Interviewer: The target is the hydrogenase assembly protein HupF from Actinomycetes, or possibly one domain of it: MCLGIPGELVDTVDEQPDLAVVMVSGVRRKINVALLSDQDLRLGDWVLVHVGFALSKISEDEARAVLSFLSSLGTPYDDELNALRESNIG

The starting design is a 90-residue minibinder: SIRMLRFILRVLRKIRKRAKKGSPEDKILLKSLIDELIMWLEMNGPDNPDFRRAIRRLRNLKNEVDPTDNLKKVIDKAIDVAIEVIDLAQ

Structure prediction before any mutation:
Amino acid sequence: MCLGIPGELVDTVDEQPDLAVVMVSGVRRKINVALLSDQDLRLGDWVLVHVGFALSKISEDEARAVLSFLSSLGTPYDDELNALRESNIG
Amino acid sequence: SIRMLRFILRVLRKIRKRAKKGSPEDKILLKSLIDELIMWLEMNGPDNPDFRRAIRRLRNLKNEVDPTDNLKKVIDKAIDVAIEVIDLAQ
């Protein structure tokens, strides 16, 4: 079971260091990155996203493996994507 | 897989370090992590008495999250259950 959906860090949020813009399956979302403040996140880095938080930094290879696995599951992956589309953390 | 449990424990510890006032977002994440522990236990030992006790403790903790004025204390209790579950699963 996978705890989160991989997303790529694509932008920062001006004057809000706890937030970042993450691309998750083609959708841009503001994600809380405060849990990873000790990890020197850079644009292009990959993270696991769960309920509006980045939970861990992952490699690009790891992200691809997780996305491939989630794709193969269908409905659980669709449910997680729907939750992300409905989440809004300002 | 016990790797999922260890990952959840790591995230709980990160929330513990950064929990300041028990923000609504932190409470949502904590409740979601408690649910993930419950689901793991249900999937990996539905008839195991030790797992059933852990599930009852986790459900009670989940009910404490929203009303608490001391989120760190609830997180500490969740960490204690996660450690116990890891020990039982080995």
């Amino acid at each position: 079971m996978c705890l989160g959906i991989p997303g790529e860090l694509v932008d920062t949020v001006d004057e809000q260091p706890d937030l970042a813009v993450v691309m998750v399956s083609g959708v841009r979302r503001k994600i809380n990155v405060a849990l990873l403040s000790d990890q020197d996140l850079r644009l292009g880095d990959w993270v696991l996203v769960h309920v509006g938080f980045a939970l861990s930094k992952i490699s690009e290879d790891e992200a691809r493996a997780v996305l491939s696995f989630l794709s193969s599951l269908g409905t659980p992956y669709d449910d997680e994507l729907n939750a992300l589309r409905e989440s809004n953390i300002g | 897989s016990i790797r999922m449990l260890r990952f959840i424990l790591r995230v709980l510890r990160k929330i513990r370090k950064r929990a300041k006032k028990g923000s609504p977002e932190d409470k949502i994440l904590l409740k979601s992590l408690i649910d993930e522990l419950i689901m793991w236990l249900e999937m990996n030992g539905p008839d195991n008495p030790d797992f059933r006790r852990a599930i009852r403790r986790l459900r009670n903790l989940k009910n404490e999250v929203d009303p608490t004025d001391n989120l760190k204390k609830v997180i500490d209790k969740a960490i204690d259950v996660a450690i116990e579950v890891i020990d039982l699963a080995q």

Where do they meet?

Designer: All the structures here are computed, and the effect of each replacement is inferred from the predicted interface, with nothing measured. The binder lays two helices across a largely hydrophobic patch of strands and loops. From its first helix, M4 and F7 cover the area around target L3, F7 and V11 meet target L55, and I15 and R18 reach the loop bearing target L35. From its second, E25 and L29 lie against target F53, S32 hydrogen-bonds to target H50, and E36 touches target L3.

Interviewer: How does D to W at binder position 26 look for binding?

Designer: Very promising: predicted binding improves greatly. The aspartate, on the second helix, only grazes target F53, whereas tryptophan lies against A34, L35 and F53. Its broad ring probably covers hydrophobic surface that a short, charged side chain cannot. Binder L29 loses contact with target L55, but W26 is carried forward.

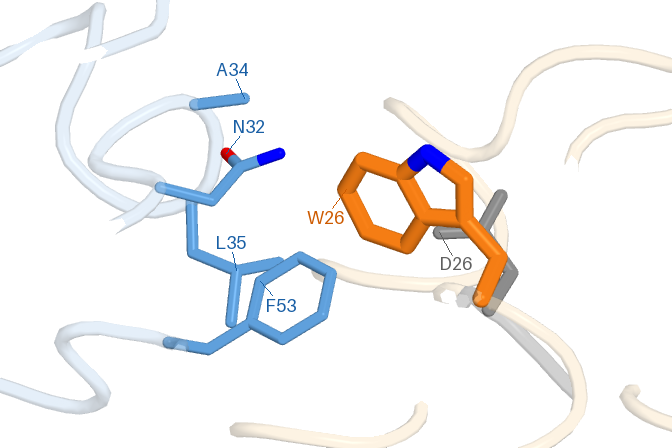
D to W at position 26, with the old side chain in gray, the new one in orange, and target N32, A34, L35 and F53 in blue. Throughout, dashed lines are the polar contacts of just the one model drawn; some don't hold up in repeat predictions, and the text doesn't count them.

Interviewer: Does L to H at position 29 retain, exceed or fall short of the binding of the best design so far?

Designer: It is predicted to fall far short. Leucine, on the second helix, rests against target V51 and F53. Polar histidine may suit those neighbours poorly, but this candidate cannot be placed reliably on the target, so there are no new contacts to interpret.

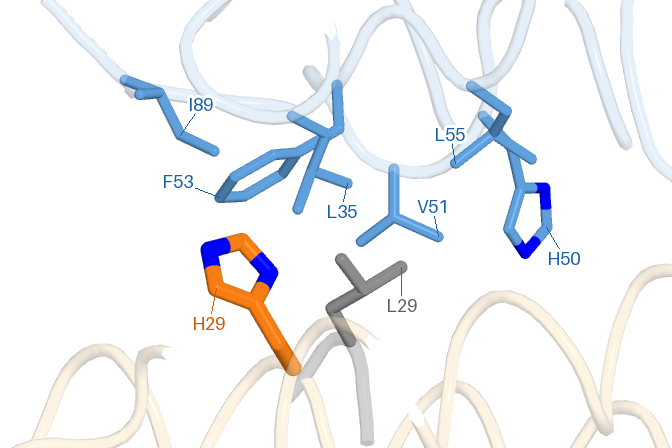
L to H at position 29, with target H50, V51, F53 and L55.

Interviewer: Would L to T at position 29 be expected to raise or lower binding?

Designer: Lower it sharply, most likely. Again no dependable bound arrangement emerges. Threonine is shorter, more polar and less comfortable in a helix, so it may fail to cover target V51 and F53.

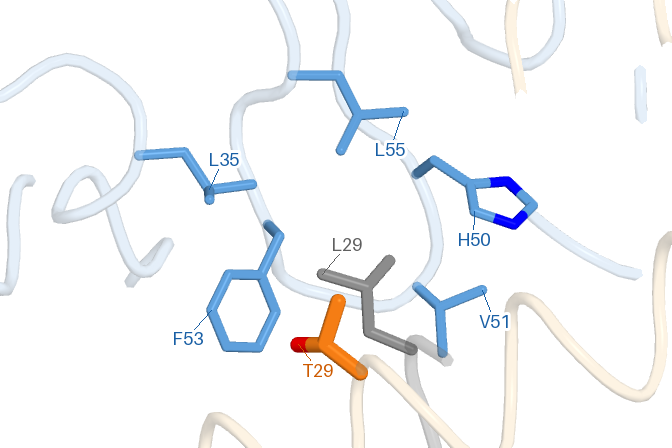
L to T at position 29, with target H50, V51 and F53.

Interviewer: How does L to I at position 29 look?

Designer: Poor; modelled binding deteriorates badly. Isoleucine keeps target V51 and F53 and adds H50, so the contacts alone don't explain it. Its branch next to the backbone may fit less well.

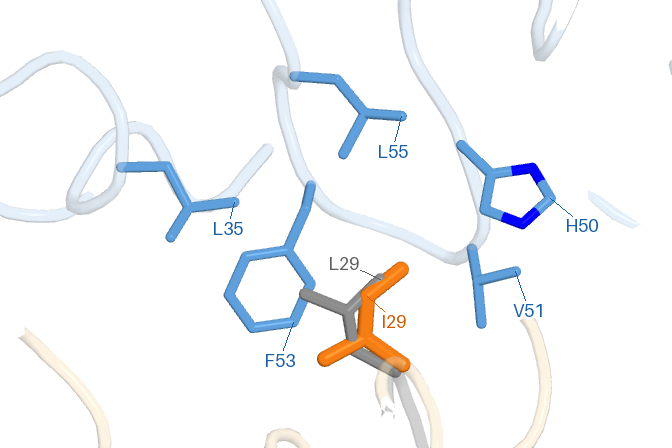
L to I at position 29, with target H50, V51 and F53.

Interviewer: Does L to F at position 29 match, exceed or trail the best design so far?

Designer: It trails far behind in predicted binding. The ring keeps target F53 and reaches L35, H50 and L55, but gives up V51. It may be too bulky to settle where leucine does.

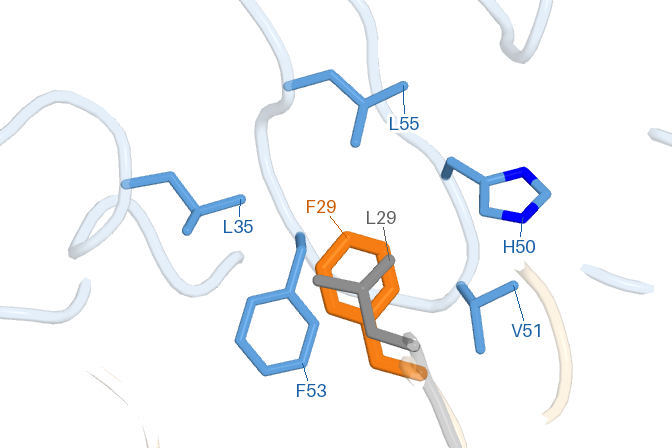
L to F at position 29, with target L35, H50, V51, F53 and L55.

Interviewer: Would M to S at position 4 raise or lower binding?

Designer: Neither; computed binding stays about level. Methionine, on the first helix, lies across target M1, C2 and L3, while serine hydrogen-bonds to the backbone of M1. One interaction may offset the other. The binder keeps M4.

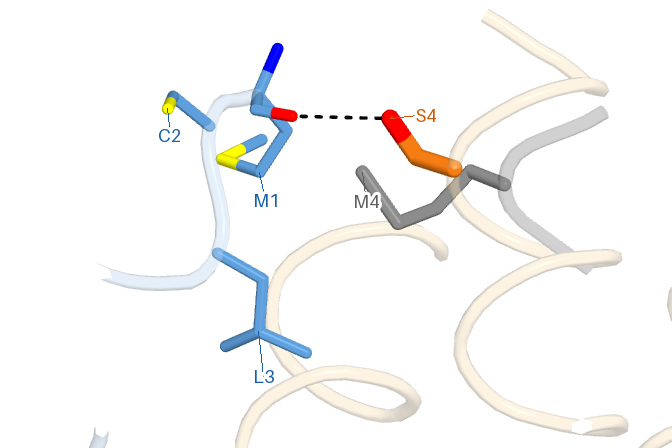
M to S at position 4, with target M1, C2 and L3.

Interviewer: What is the outlook for L to V at position 33?

Designer: Poor, with a large predicted loss. This second-helix leucine only brushes target L3, and valine makes no consistent contact. That seems too little to explain the drop; valine may also disturb the helix or the binder's own packing.

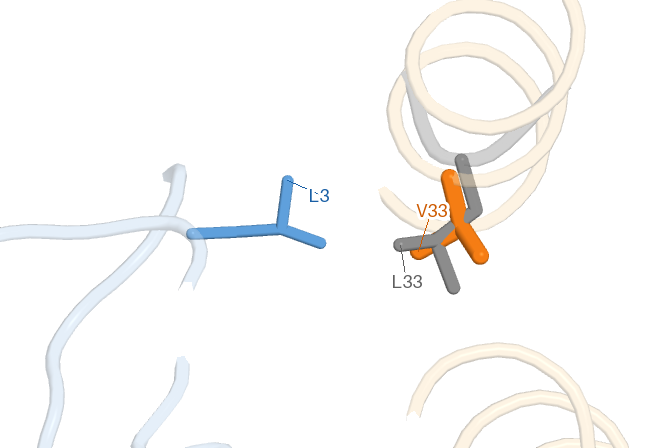
L to V at position 33, with target L3.

Interviewer: Does E to V at position 36 retain, exceed or fall short of the current binding?

Designer: It is predicted to retain it. Both side chains touch target L3 from the second helix, suggesting that the charge matters little here. E36 stays.

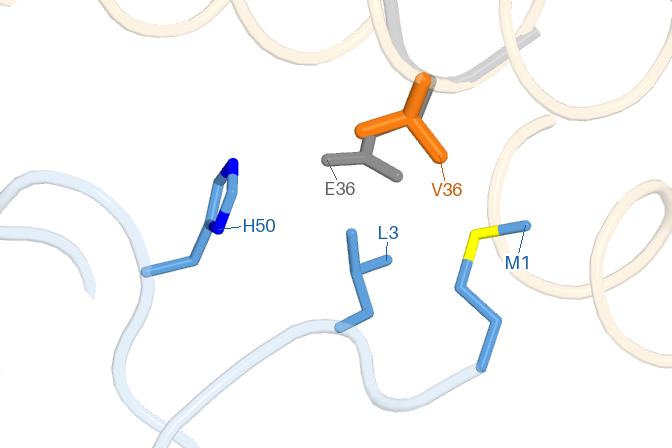
E to V at position 36, with target M1, L3 and H50.

Interviewer: Which way would L to M at position 29 move binding?

Designer: Far down, in the prediction. Methionine keeps target V51 and F53 and adds H50 and L55, so lost contact is not the explanation. Holding such a flexible side chain still may carry a cost.

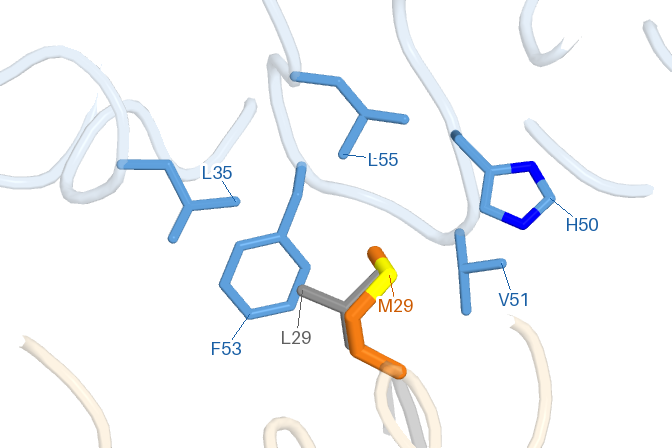
L to M at position 29, with target H50, V51, F53 and L55.

Interviewer: How does R to Y at position 18 look?

Designer: Promising: predicted binding improves. In the best design so far, this first-helix arginine hydrogen-bonds to target S37. Tyrosine instead lies along A34, L35 and S37, and its ring probably suits the nonpolar part of that loop better. Y18 is carried forward with W26.

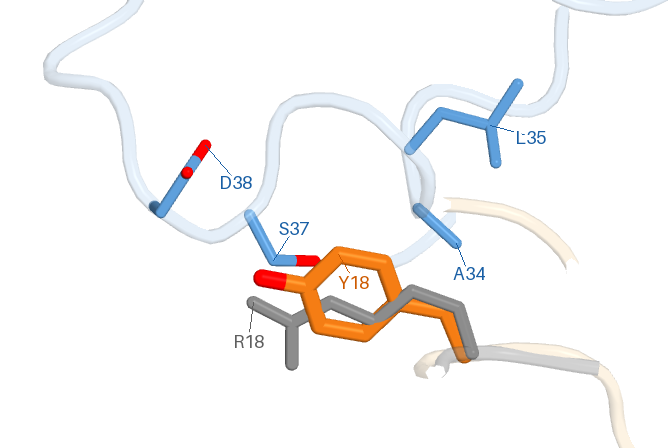
R to Y at position 18, with target A34, L35, S37 and D38.

Interviewer: Does K to R at position 14 retain, exceed or fall short of that design's binding?

Designer: It retains it, as modelled. Lysine, on the first helix, leans on target L35. Arginine hydrogen-bonds to that residue's backbone and forms a salt bridge with target D38, perhaps gaining little because water competes for these groups. Binder I15 also picks up target L35, yet there is no clear benefit, and K14 stays.

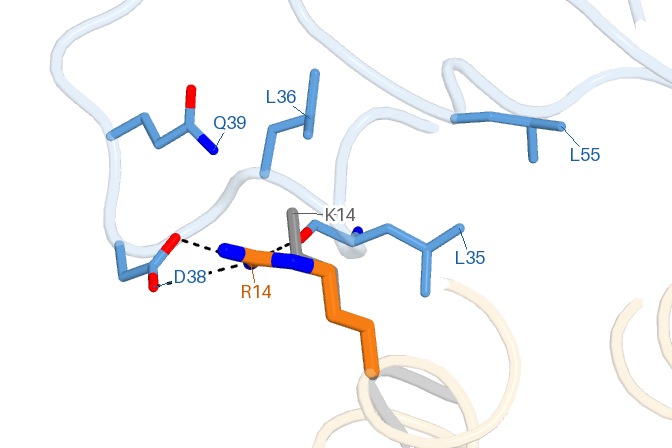
K to R at position 14, with target L35 and D38.

Interviewer: Would K to R at position 73 be expected to raise or lower binding?

Designer: Neither, most likely. The position is on the fourth helix, where neither side chain engages the target, and the charge is unchanged. K73 remains.

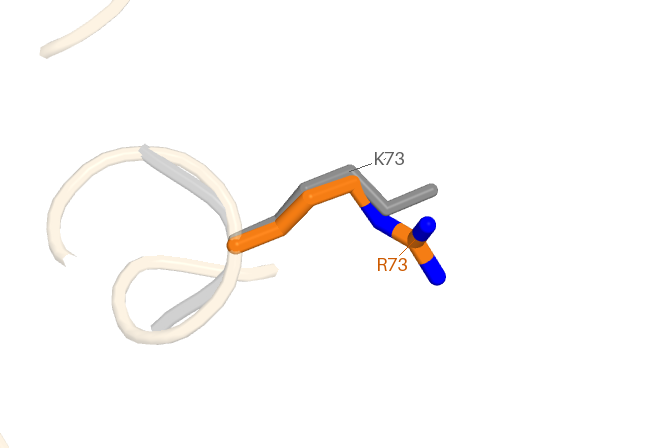
K to R at position 73, with no target residue close enough to draw.

Interviewer: How does L to F at position 29 look with Y18 present?

Designer: Poor; predicted binding again drops steeply. The ring still keeps target F53 and trades V51 for L35, H50 and L55. A new hydrogen bond from binder K14 to the backbone of target L35 does not rescue it.

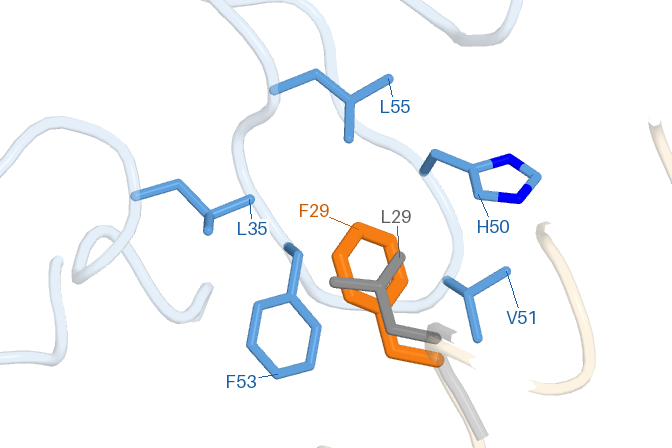
L to F at position 29, with target L35, H50, V51, F53 and L55.

Interviewer: Does E to V at position 25 equal, exceed or fall short of the best design so far?

Designer: Its computed binding falls far short. Glutamate, on the second helix, lies against target F53. With valine the binder docks differently, and that position meets target L48, I58, E62 and V66. The longer, charged glutamate may help favor the original placement.

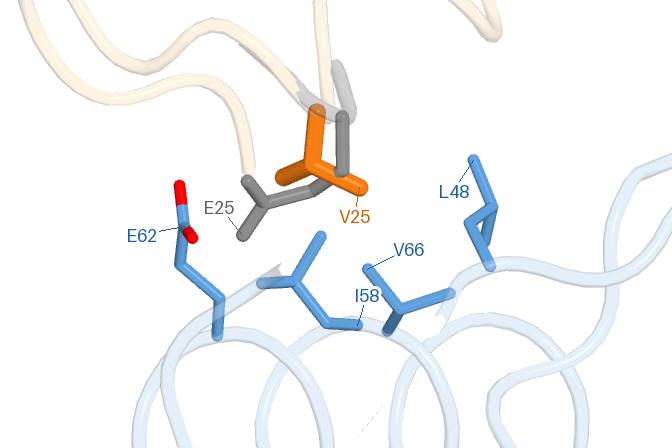
E to V at position 25, with the old binder laid onto the new pose beside target L48, I58, E62 and V66.

Interviewer: Would V to W at position 11 raise or lower binding?

Designer: It is expected to lower it greatly. Valine touches target L55. Tryptophan adds L3 and hydrogen-bonds to S56 and the L55 backbone, while binder K14 gains polar links to target L35 and D38. But binder F7 loses target L3, L55 and S56, so the large ring probably displaces a useful neighbour on the first helix.

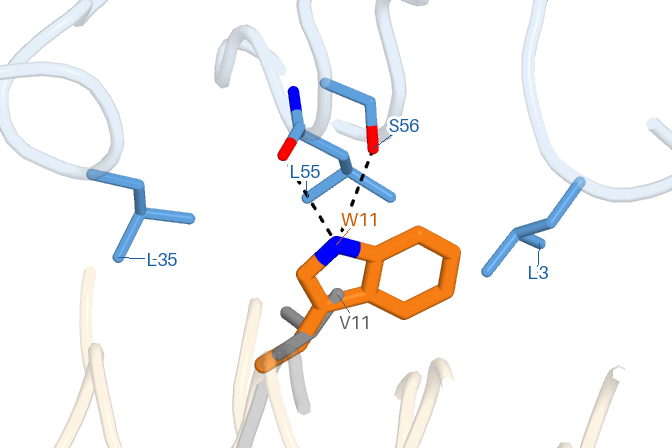
V to W at position 11, with target L3, L35, L55 and S56.

Interviewer: How does W to P at position 26 look?

Designer: Poor; modelled binding is much weaker. Proline keeps target F53 but loses A34 and L35, and may distort the helix. Binder Y18 also leaves target S37. New contacts from binder I15 to target L35 and binder L29 to target L55 do not compensate.

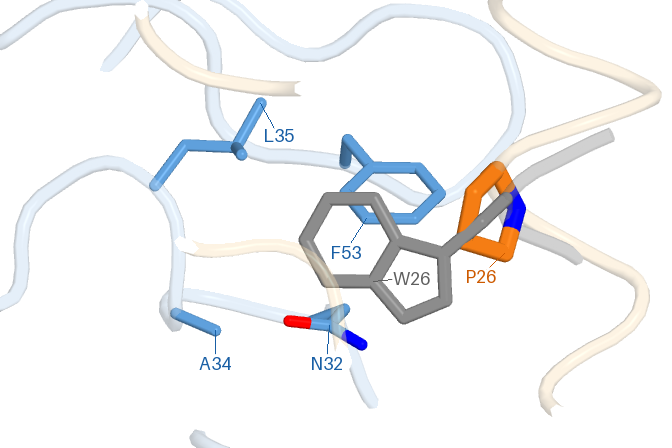
W to P at position 26, with target N32, A34, L35 and F53.

Interviewer: Does S to V at position 32 retain, exceed or fall short of the current binding?

Designer: It falls short by a wide predicted margin. Both side chains touch target V51, but valine merely rests against H50, where serine makes a hydrogen bond. Losing the hydroxyl is a plausible cause, though added bulk could contribute.

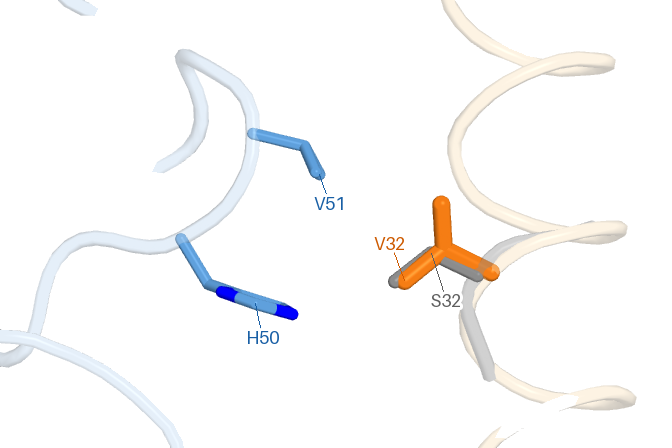
S to V at position 32, with target H50 and V51.

Interviewer: Would G to P at position 22 raise or lower binding?

Designer: Neither; predicted binding is about the same. This binder loop position makes no lasting contact with the target either way and seems to tolerate a stiffer residue. G22 stays.

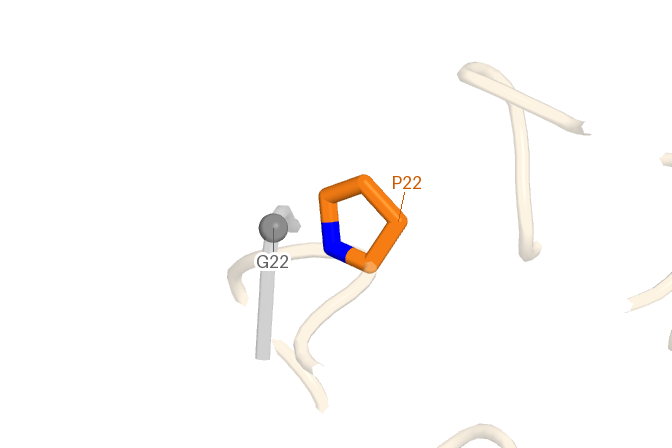
G to P at position 22, with no target residue close enough to draw.

Interviewer: Which design comes out best overall?

Designer: The one with D to W at position 26 and R to Y at position 18. Its interface is confidently modelled, and it is predicted to bind far better than the start. Its sequence is: SIRMLRFILRVLRKIRKYAKKGSPEWKILLKSLIDELIMWLEMNGPDNPDFRRAIRRLRNLKNEVDPTDNLKKVIDKAIDVAIEVIDLAQ

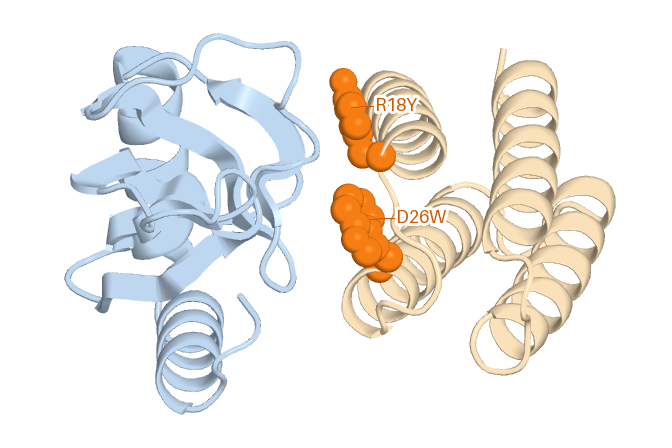
The whole final complex, with the target in pale blue, the binder in pale orange, and binder W26 and Y18 as orange spheres.

Interviewer: So what does this target want from a binder?

Designer: The predictions favor aromatic rings over target A34 and L35: tyrosine at binder position 18, and tryptophan at 26, which also reaches target F53. They favor leucine at 29 against target V51 and F53, since histidine, threonine, isoleucine, phenylalanine and methionine all do much worse. They also favor a small hydrogen-bonding serine at 32 facing target H50, and a compact valine at 11 that leaves room for binder F7.

They argue against proline at 26 and valine at 25, 32 or 33, while positions 4, 14, 22, 36 and 73 tolerate the replacements tried. Extra contacts alone are a poor guide: predicted binding improves where a ring covers the target's A34 and L35, and can fall sharply when a larger side chain enters space that already seems well filled.